The target, a GAF domain-containing protein from Ralstonia: MTSYPVGEREAERLAAVLNCGILDTADDPKFDRITRIVCHALRVPMALISIVDERRQWFKSRHGLDVRETPREWAFCAHAVCGTAPFVVKDATADPAFSSNPLVTGPPHIRFYAGMPLLDRSGLALGTLCVLDVVPRELSTEDFATLHDLGEFCAHIIMVDRAKDEHEGVTHPPVGGADAATNGTV

The starting design, a 68-residue minibinder: MESEEEREERREYIKAMERNFGKIMQLMKAALERAISGDDSEDGRYVYEELKELIKIAIEILIELFER

The two are predicted to dock like this:
């Protein structure tokens, strides 16, 4: 059986993840700047923009962590995308859902997680802007506001990039291949 | 060039980006205050400078959306 929760709108959520076109795309300086900002602002060693697919989480941006994706079974973010509120684990070793998680028992030995869902216009969570630490932590109200505001910015960029891809994909005039990184239609 | 649905969606993105711009400016102000306070001024200065670059990106996106 799965070792992660699945929300009531999971089919819709997966369709939204597919439709935003972000999975398996190249690194993007806009998102990497955001994860760097978050690490310095909250003084945490790791920050990710994680997209939660059906069977994996895939990192559009990763600061302080060398992996591009993990199985969804390992994803703290899989819990966060079940709702719209931030999901927080103050000490992963004290939480039965995470105490035997490979990212907790082995490298990078996560203890703290806070994830802010990245919501599309319909309120479906594509993934999270999240922070991780190897020691237990709490975030201040100000820290949550920072994470929330930058998360909204992330979500908006994802939606704007999707719209641009659709617009350029509609035309097939001589500019074919002008934006080869996008295959959307408009 | 754009359908009416696409134009309406673009207008909504512009509104959302304008709100984000305001929130990022507030984060910049907080980072500047932190940079001046002395205790962790290095992180405050770093965050301020990086948010400045993020503002430029937001402005570029807004300009592109207005220009269609």
């Amino acid at each position: 059986m799965t070792s992660y929760p699945v929300g009531e709108r999971e089919a819709e959520r997966l369709a939204a993840v597919l439709n935003c076109g972000i999975l398996d795309t190249a690194d993007d300086p806009k998102f990497d700047r955001i994860t760097r900002i978050v690490c310095h602002a909250l003084r945490v060693p790791m920050a990710l923009i994680s997209i939660v697919d059906e069977r994996r989480q895939w990192f559009k941006s990763r600061h302080g962590l060398d992996v591009r994706e993990t199985p969804r079974e390992w994803a703290f973010c899989a819990h966060a995308v079940c709702g719209t509120a931030p999901f927080v684990v103050k000490d992963a070793t004290a939480d039965p859902a995470f105490s035997s998680n490979p990212l907790v028992t082995g490298p990078p030995h996560i203890r703290f997680y806070a994830g802010m869902p990245l919501l599309d216009r319909s309120g479906l969570a594509l993934g999270t802007l999240c922070v991780l630490d190897v020691v237990p932590r709490e975030l201040s109200t100000e820290d949550f506001a920072t994470l929330h505001d930058l998360g909204e910015f992330c979500a908006h960029i994802i939606m704007v990039d999707r719209a641009k891809d659709e617009h350029e994909g509609v035309t097939h005039p001589p500019v074919g291949g002008a934006d080869a990184a996008t295959n959307g239609t408009v | 060039m754009e359908s009416e649905e696409e134009r309406e969606e673009r207008r909504e993105y512009i509104k959302a980006m304008e709100r984000n711009f305001g929130k990022i400016m507030q984060l910049m102000k907080a980072a500047l205050e932190r940079a001046i306070s002395g205790d962790d001024s290095e992180d405050g200065r770093y965050v301020y400078e990086e948010l400045k670059e993020l503002i430029k990106i937001a402005i570029e996106i807004l300009i592109e959306l207005f220009e269609r």

The site is mostly helical. On the target, Ile34, Ile37, Leu150 and Phe153 offer nonpolar surface, bordered by Arg33, Arg36, His40 and His156. The binder lays two helices across it.

Every structure and every verdict on binding here is computed, not measured. Swaps always refer to the binder, and the starting design is the first lead.

In the first helix, Leu27 rests on the target's Thr146 and Leu150, while Arg34 hydrogen-bonds to its backbone at His40 and Ala41. Where should L27A/R34E rank against the current lead?

Prediction: Far below. No reliable pose emerges. Alanine shrinks a nonpolar contact and glutamate cannot donate those hydrogen bonds, so either swap could be responsible.

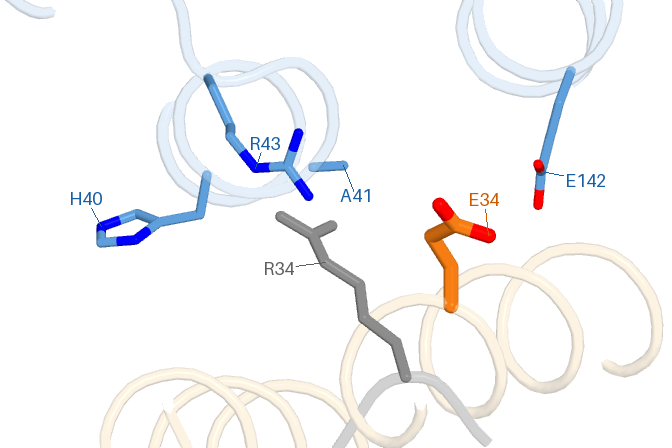
R34E laid onto the earlier pose near target His40, Ala41 and Arg43, with the old side chain gray, the new orange and target residues blue. Each close-up shows one of several predicted models, with close polar atoms joined by dashes; the description keeps to bonds found in a majority of the models.

Ala16 touches the target's His156, and Glu50, in the second helix, forms salt bridges with its Arg33 and Arg36. Does A16G/E50R weaken the predicted hold?

Prediction: Yes, greatly. Gly16 hardly reaches His156, and Arg50 keeps only its packing on target Ile37. Despite new polar contacts elsewhere, a positive charge among arginines probably hurts, and glycine may loosen the helix.

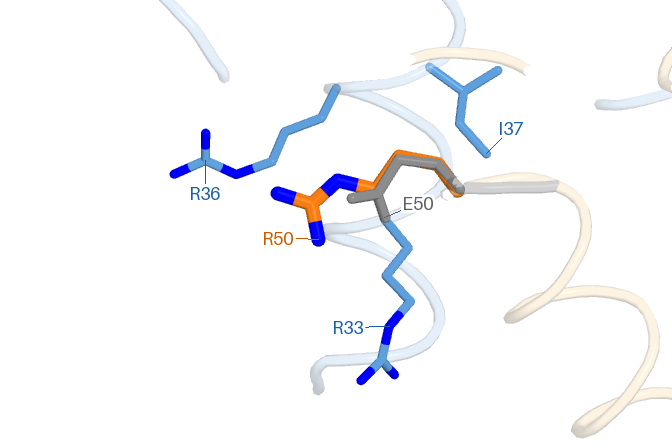
E50R beside target Arg33, Arg36 and Ile37.

Asn20, in the first helix, lies against the target's Phe153. Is N20Y expected to bind more tightly or more loosely than the current lead?

Prediction: Much more loosely. The tyrosine adds contacts with target Glu152 and His156, but binder Tyr13 and Arg34 each give up contacts. The bulky ring may shift the helix.

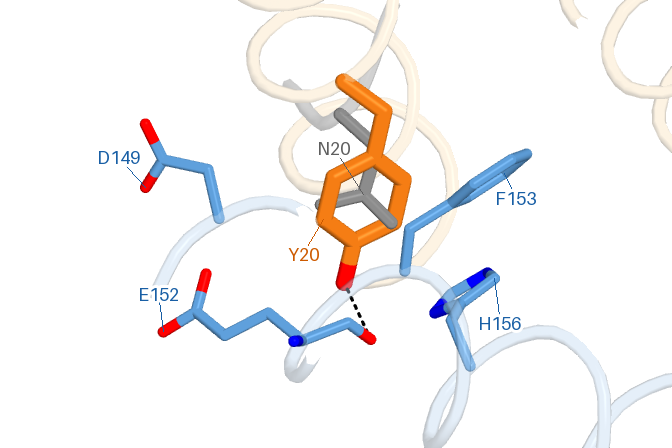
N20Y among target Glu152, Phe153 and His156.

Leu27 meets the target's Thr146 and Leu150, and Val47 meets its His40 and Ala41. How should L27F/V47I rank?

Prediction: Far below the current lead. Ile47 keeps valine's partners, Phe27 trades Leu150 for target Ile37, and binder Arg34 loses its backbone hydrogen bonds. The added bulk may pry the surfaces apart.

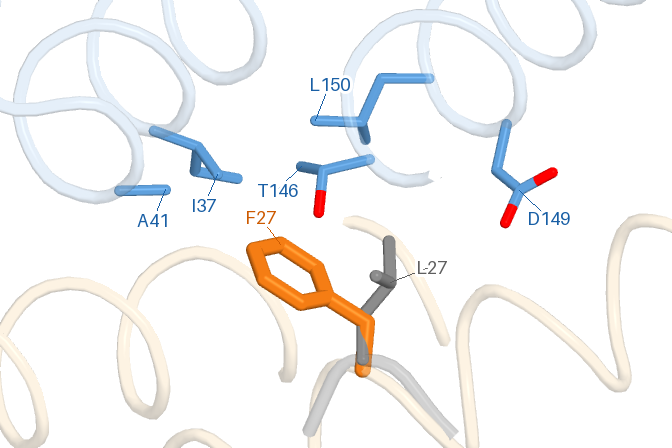
L27F near target Ile37, Thr146 and Leu150.

Arg34 bonds to the target's backbone, and Glu50 pairs with its Arg33 and Arg36. Does R34M/E50Q reduce the modelled grip?

Prediction: Yes. Met34 only grazes target Ala41, while Gln50 hydrogen-bonds to both arginines without offsetting their charge. Either lost interaction could explain the drop.

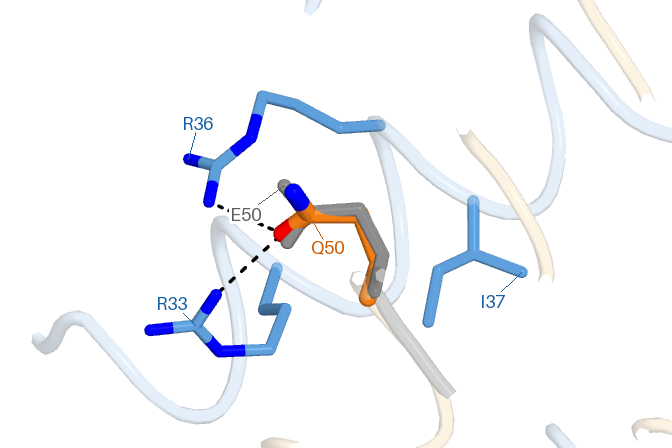
E50Q facing target Arg33, Arg36 and Ile37.

Leu54 sits centrally on the target's Arg33, Ile34, Ile37 and Phe153, and Leu27 on its Thr146 and Leu150. Is L27D/L54V a tighter or looser binder in the model?

Prediction: Far looser, with no dependable placement. Aspartate brings charge to a nonpolar contact and valine shortens a central side chain, so both are plausible causes.

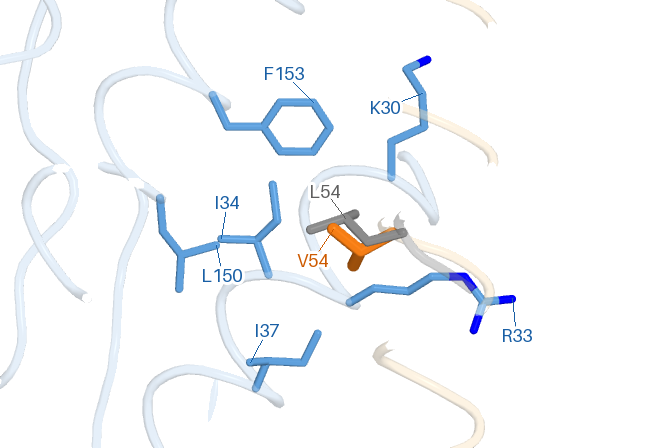
L54V amid target Arg33, Ile34, Ile37 and Phe153.

Glu53, in the second helix, leans on the target's Arg33. Where does E53Y stand against the current lead?

Prediction: About level, so the lead stays. Tyrosine leans on the same arginine, suggesting that this position does not need a negative charge.

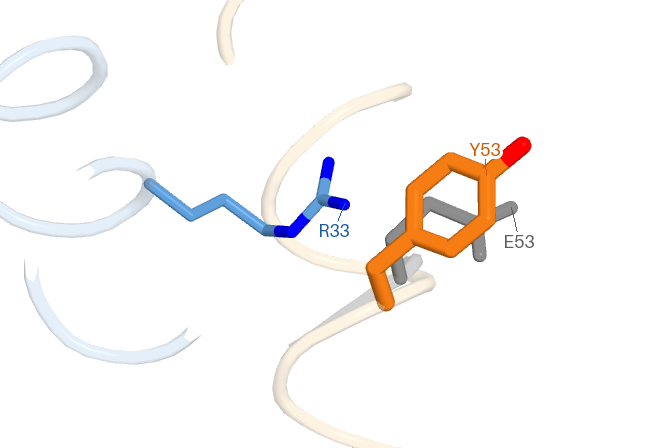
E53Y next to target Arg33.

Met17 touches the target's Phe153 and His156, and Asn20 touches Phe153. Does M17L/N20E lessen the predicted hold?

Prediction: Yes. Leu17 loses His156, while Glu20 picks it up. The shorter reach of leucine may matter, as may a new acid near target Glu152.

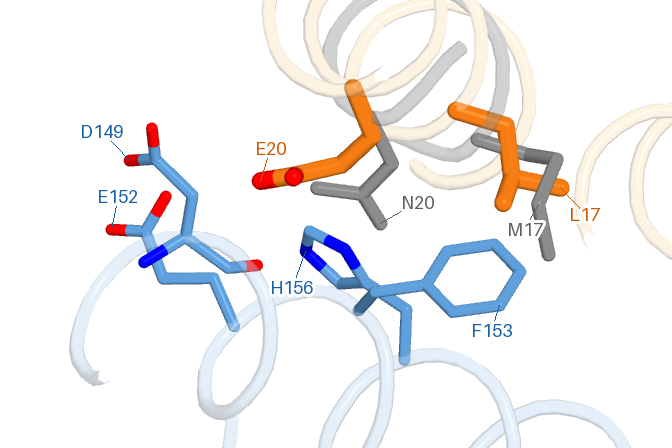
M17L/N20E near target Glu152, Phe153 and His156.

Asp43, in the second helix, hydrogen-bonds to the target's His40, and Leu27 covers its Thr146 and Leu150. Should L27K/D43E bind more tightly or more loosely?

Prediction: Much more loosely, and its pose is uncertain. Charged lysine seems ill suited to a leucine's seat, though the longer acid at 43 could also contribute.

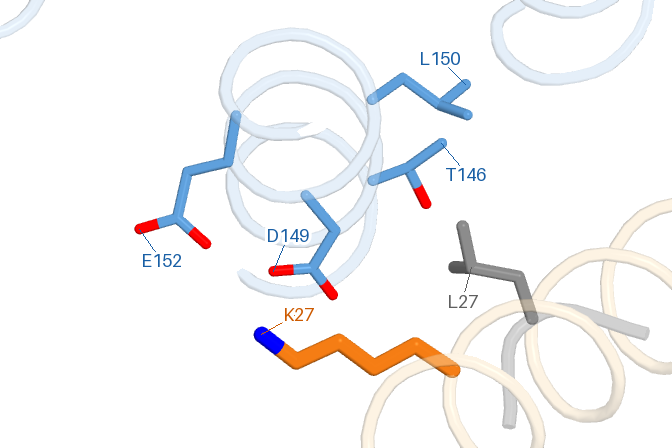
L27K laid onto the earlier pose near target Thr146, Asp149 and Leu150.

Tyr46, in the second helix, hydrogen-bonds to the target's Arg36 and rests on its His40. How should Y46M rank?

Prediction: Below the current lead. Methionine still touches His40 but loses the bond to Arg36. This lone swap suggests that tyrosine's hydroxyl, and perhaps its ring, is useful.

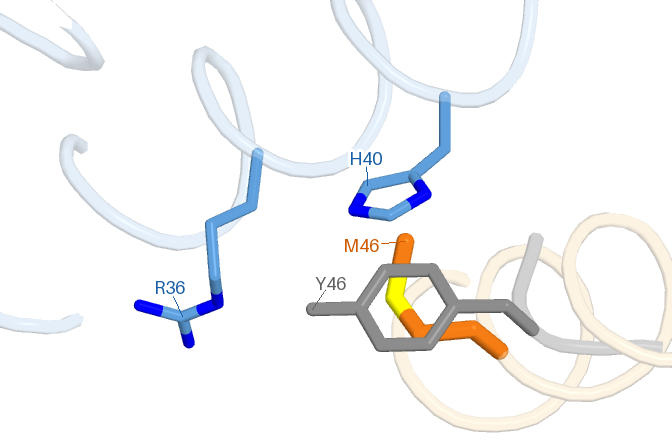
Y46M beside target Arg36 and His40.

Met1, at the binder's tip, has no lasting target contact, and Ala16 touches the target's His156. Does M1D/A16T weaken the modelled hold?

Prediction: No, it becomes firmer, and this mutant is the new lead. Asp1 makes no stable contact, and Thr16 still touches His156. Threonine may fit more snugly, or aspartate may stabilize the helix's start; the contacts do not settle it.

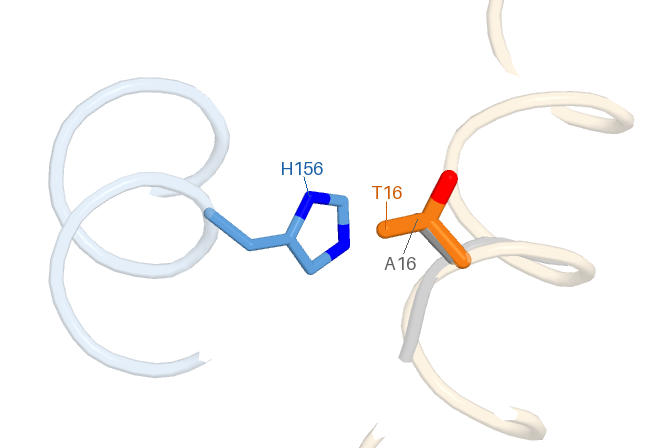
A16T against target His156.

Asp39, in the binder's loop, has no regular partner, while Tyr46 engages the target's Arg36 and His40. Is D39E/Y46Q predicted to be tighter or looser than the current lead?

Prediction: Looser. Glu39 finds no partner either, and Gln46 keeps His40 but misses Arg36. That missing hydrogen bond is the likelier cause.

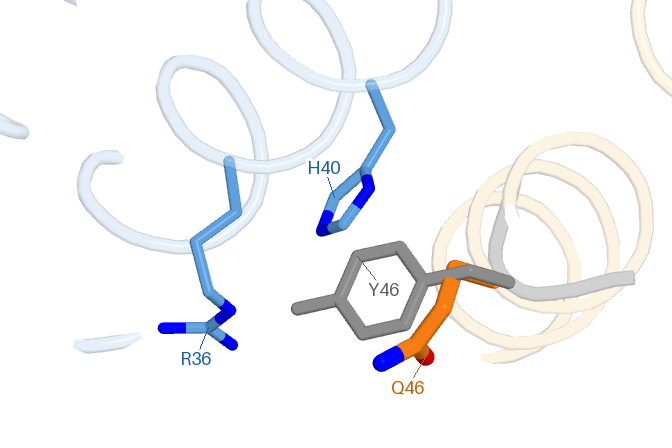
Y46Q near target Arg36 and His40.

In the current lead, Arg34 bonds to the target's backbone at Ala41, and Leu27 still meets its Thr146 and Leu150. Where should L27E/R34N rank?

Prediction: Far below, without a trustworthy pose. Glutamate puts charge on nonpolar surface, and asparagine may be too short to reach the backbone. Their effects cannot be separated.

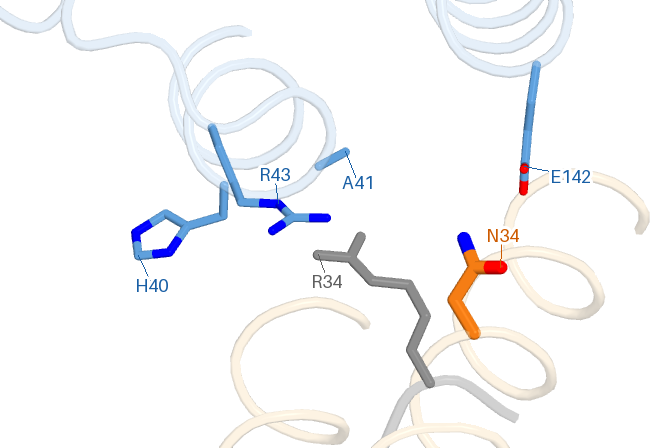
R34N laid onto the earlier pose near target His40, Ala41 and Arg43.

Asn20 still touches the target's Phe153, now with Thr16 a helical turn away. Does N20Y reduce the expected hold in this setting?

Prediction: Yes, sharply. Tyrosine again spreads over target Glu152, Phe153 and His156, while binder Tyr13 and Met17 lose contacts. Crowding seems to cost more than the ring gains.

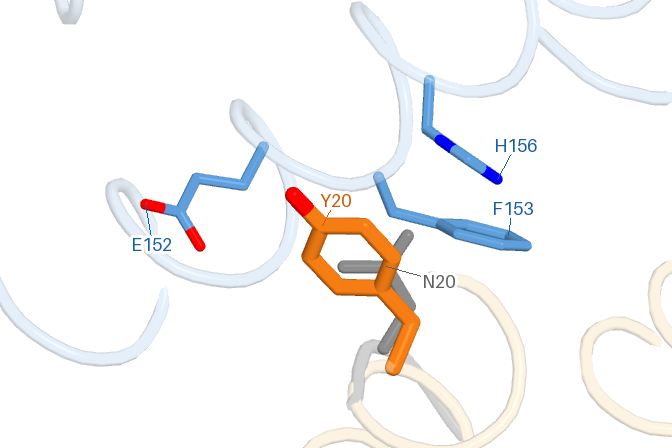
N20Y beside target Glu152, Phe153 and His156.

Tyr46 bridges the target's Arg36 and His40. Is Y46Q alone a tighter or looser binder in the model?

Prediction: Far looser. The bond to Arg36 disappears, and binder Glu50 stops packing on target Arg33. Glutamine apparently cannot replace tyrosine, although the contacts do not clearly explain the steeper fall without D39E.

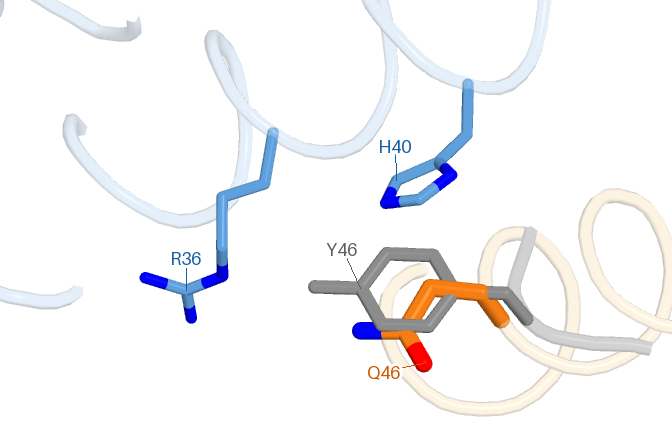
Y46Q with target Arg36 and His40.

Thr16 touches the target's His156, and Leu51, in the second helix, sits on its Ile37. How should T16H/L51E rank against the current lead?

Prediction: Far below, with no convincing pose. Burying glutamate against isoleucine is probably costly, and histidine may crowd position 16.

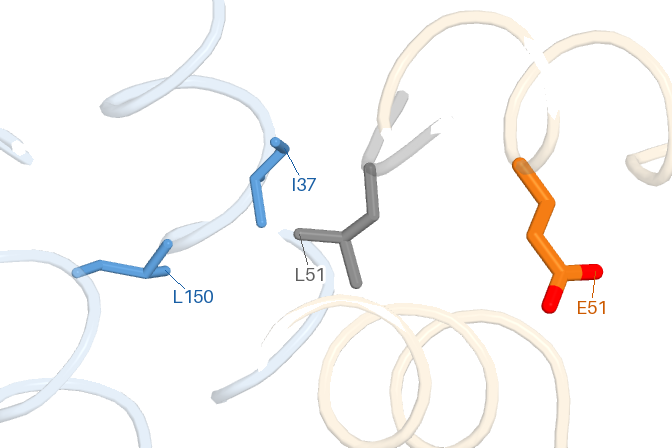
L51E laid onto the earlier pose near target Ile37 and Leu150.

Ile61, late in the second helix, only brushes the target's Ile157 and Val160 in the current lead. Does I61M loosen the predicted hold?

Prediction: No, it tightens it, and this mutant becomes the lead. Met61 packs against target Lys30, Ile157, Val160 and Asp161. Binder Phe21, Leu54 and Leu65 gain contacts, while Glu9 and Met17 lose some. The longer, flexible side chain probably fills space that isoleucine left open.

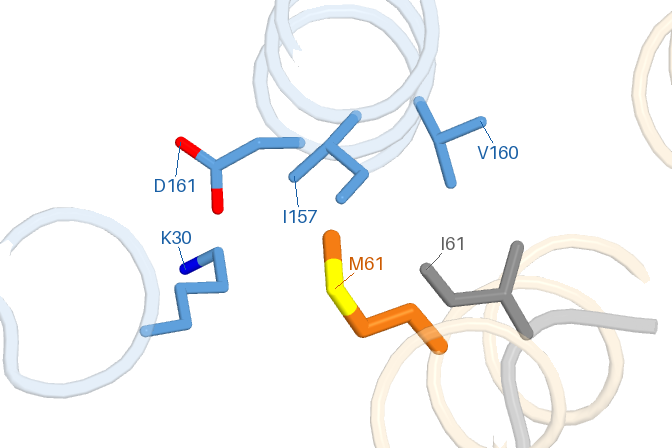
I61M among target Lys30, Ile157, Val160 and Asp161.

The best design overall carries M1D/A16T/I61M and is predicted, with a confident interface, to bind better than the start: DESEEEREERREYIKTMERNFGKIMQLMKAALERAISGDDSEDGRYVYEELKELIKIAIEMLIELFER

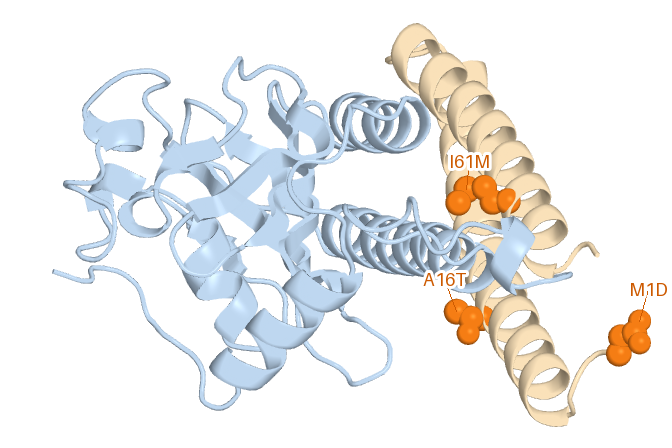
The final complex, target pale blue and binder pale orange, with side chains that differ from the start as orange spheres.

The predictions favor a closely fitted nonpolar center: binder Leu27, Leu51 and Leu54 over the target's Leu150, Ile37 and Phe153, extended by Met61 toward its Ile157 and Val160. Around this, they favor a long hydrogen-bond donor at 34 for the target's backbone, tyrosine at 46 for its Arg36 and His40, and an acid at 50 for its Arg33 and Arg36. Modest side chains, Thr16 and Asn20, suit the target's His156 and Phe153, while position 53 tolerates tyrosine.

They disfavor charge in the nonpolar center, a positive residue facing the target's arginines, tyrosine at 20, and methionine or glutamine at 46. The evidence is most direct at 20, 46, 53 and 61, which were changed alone. The other preferences are inferred from paired swaps.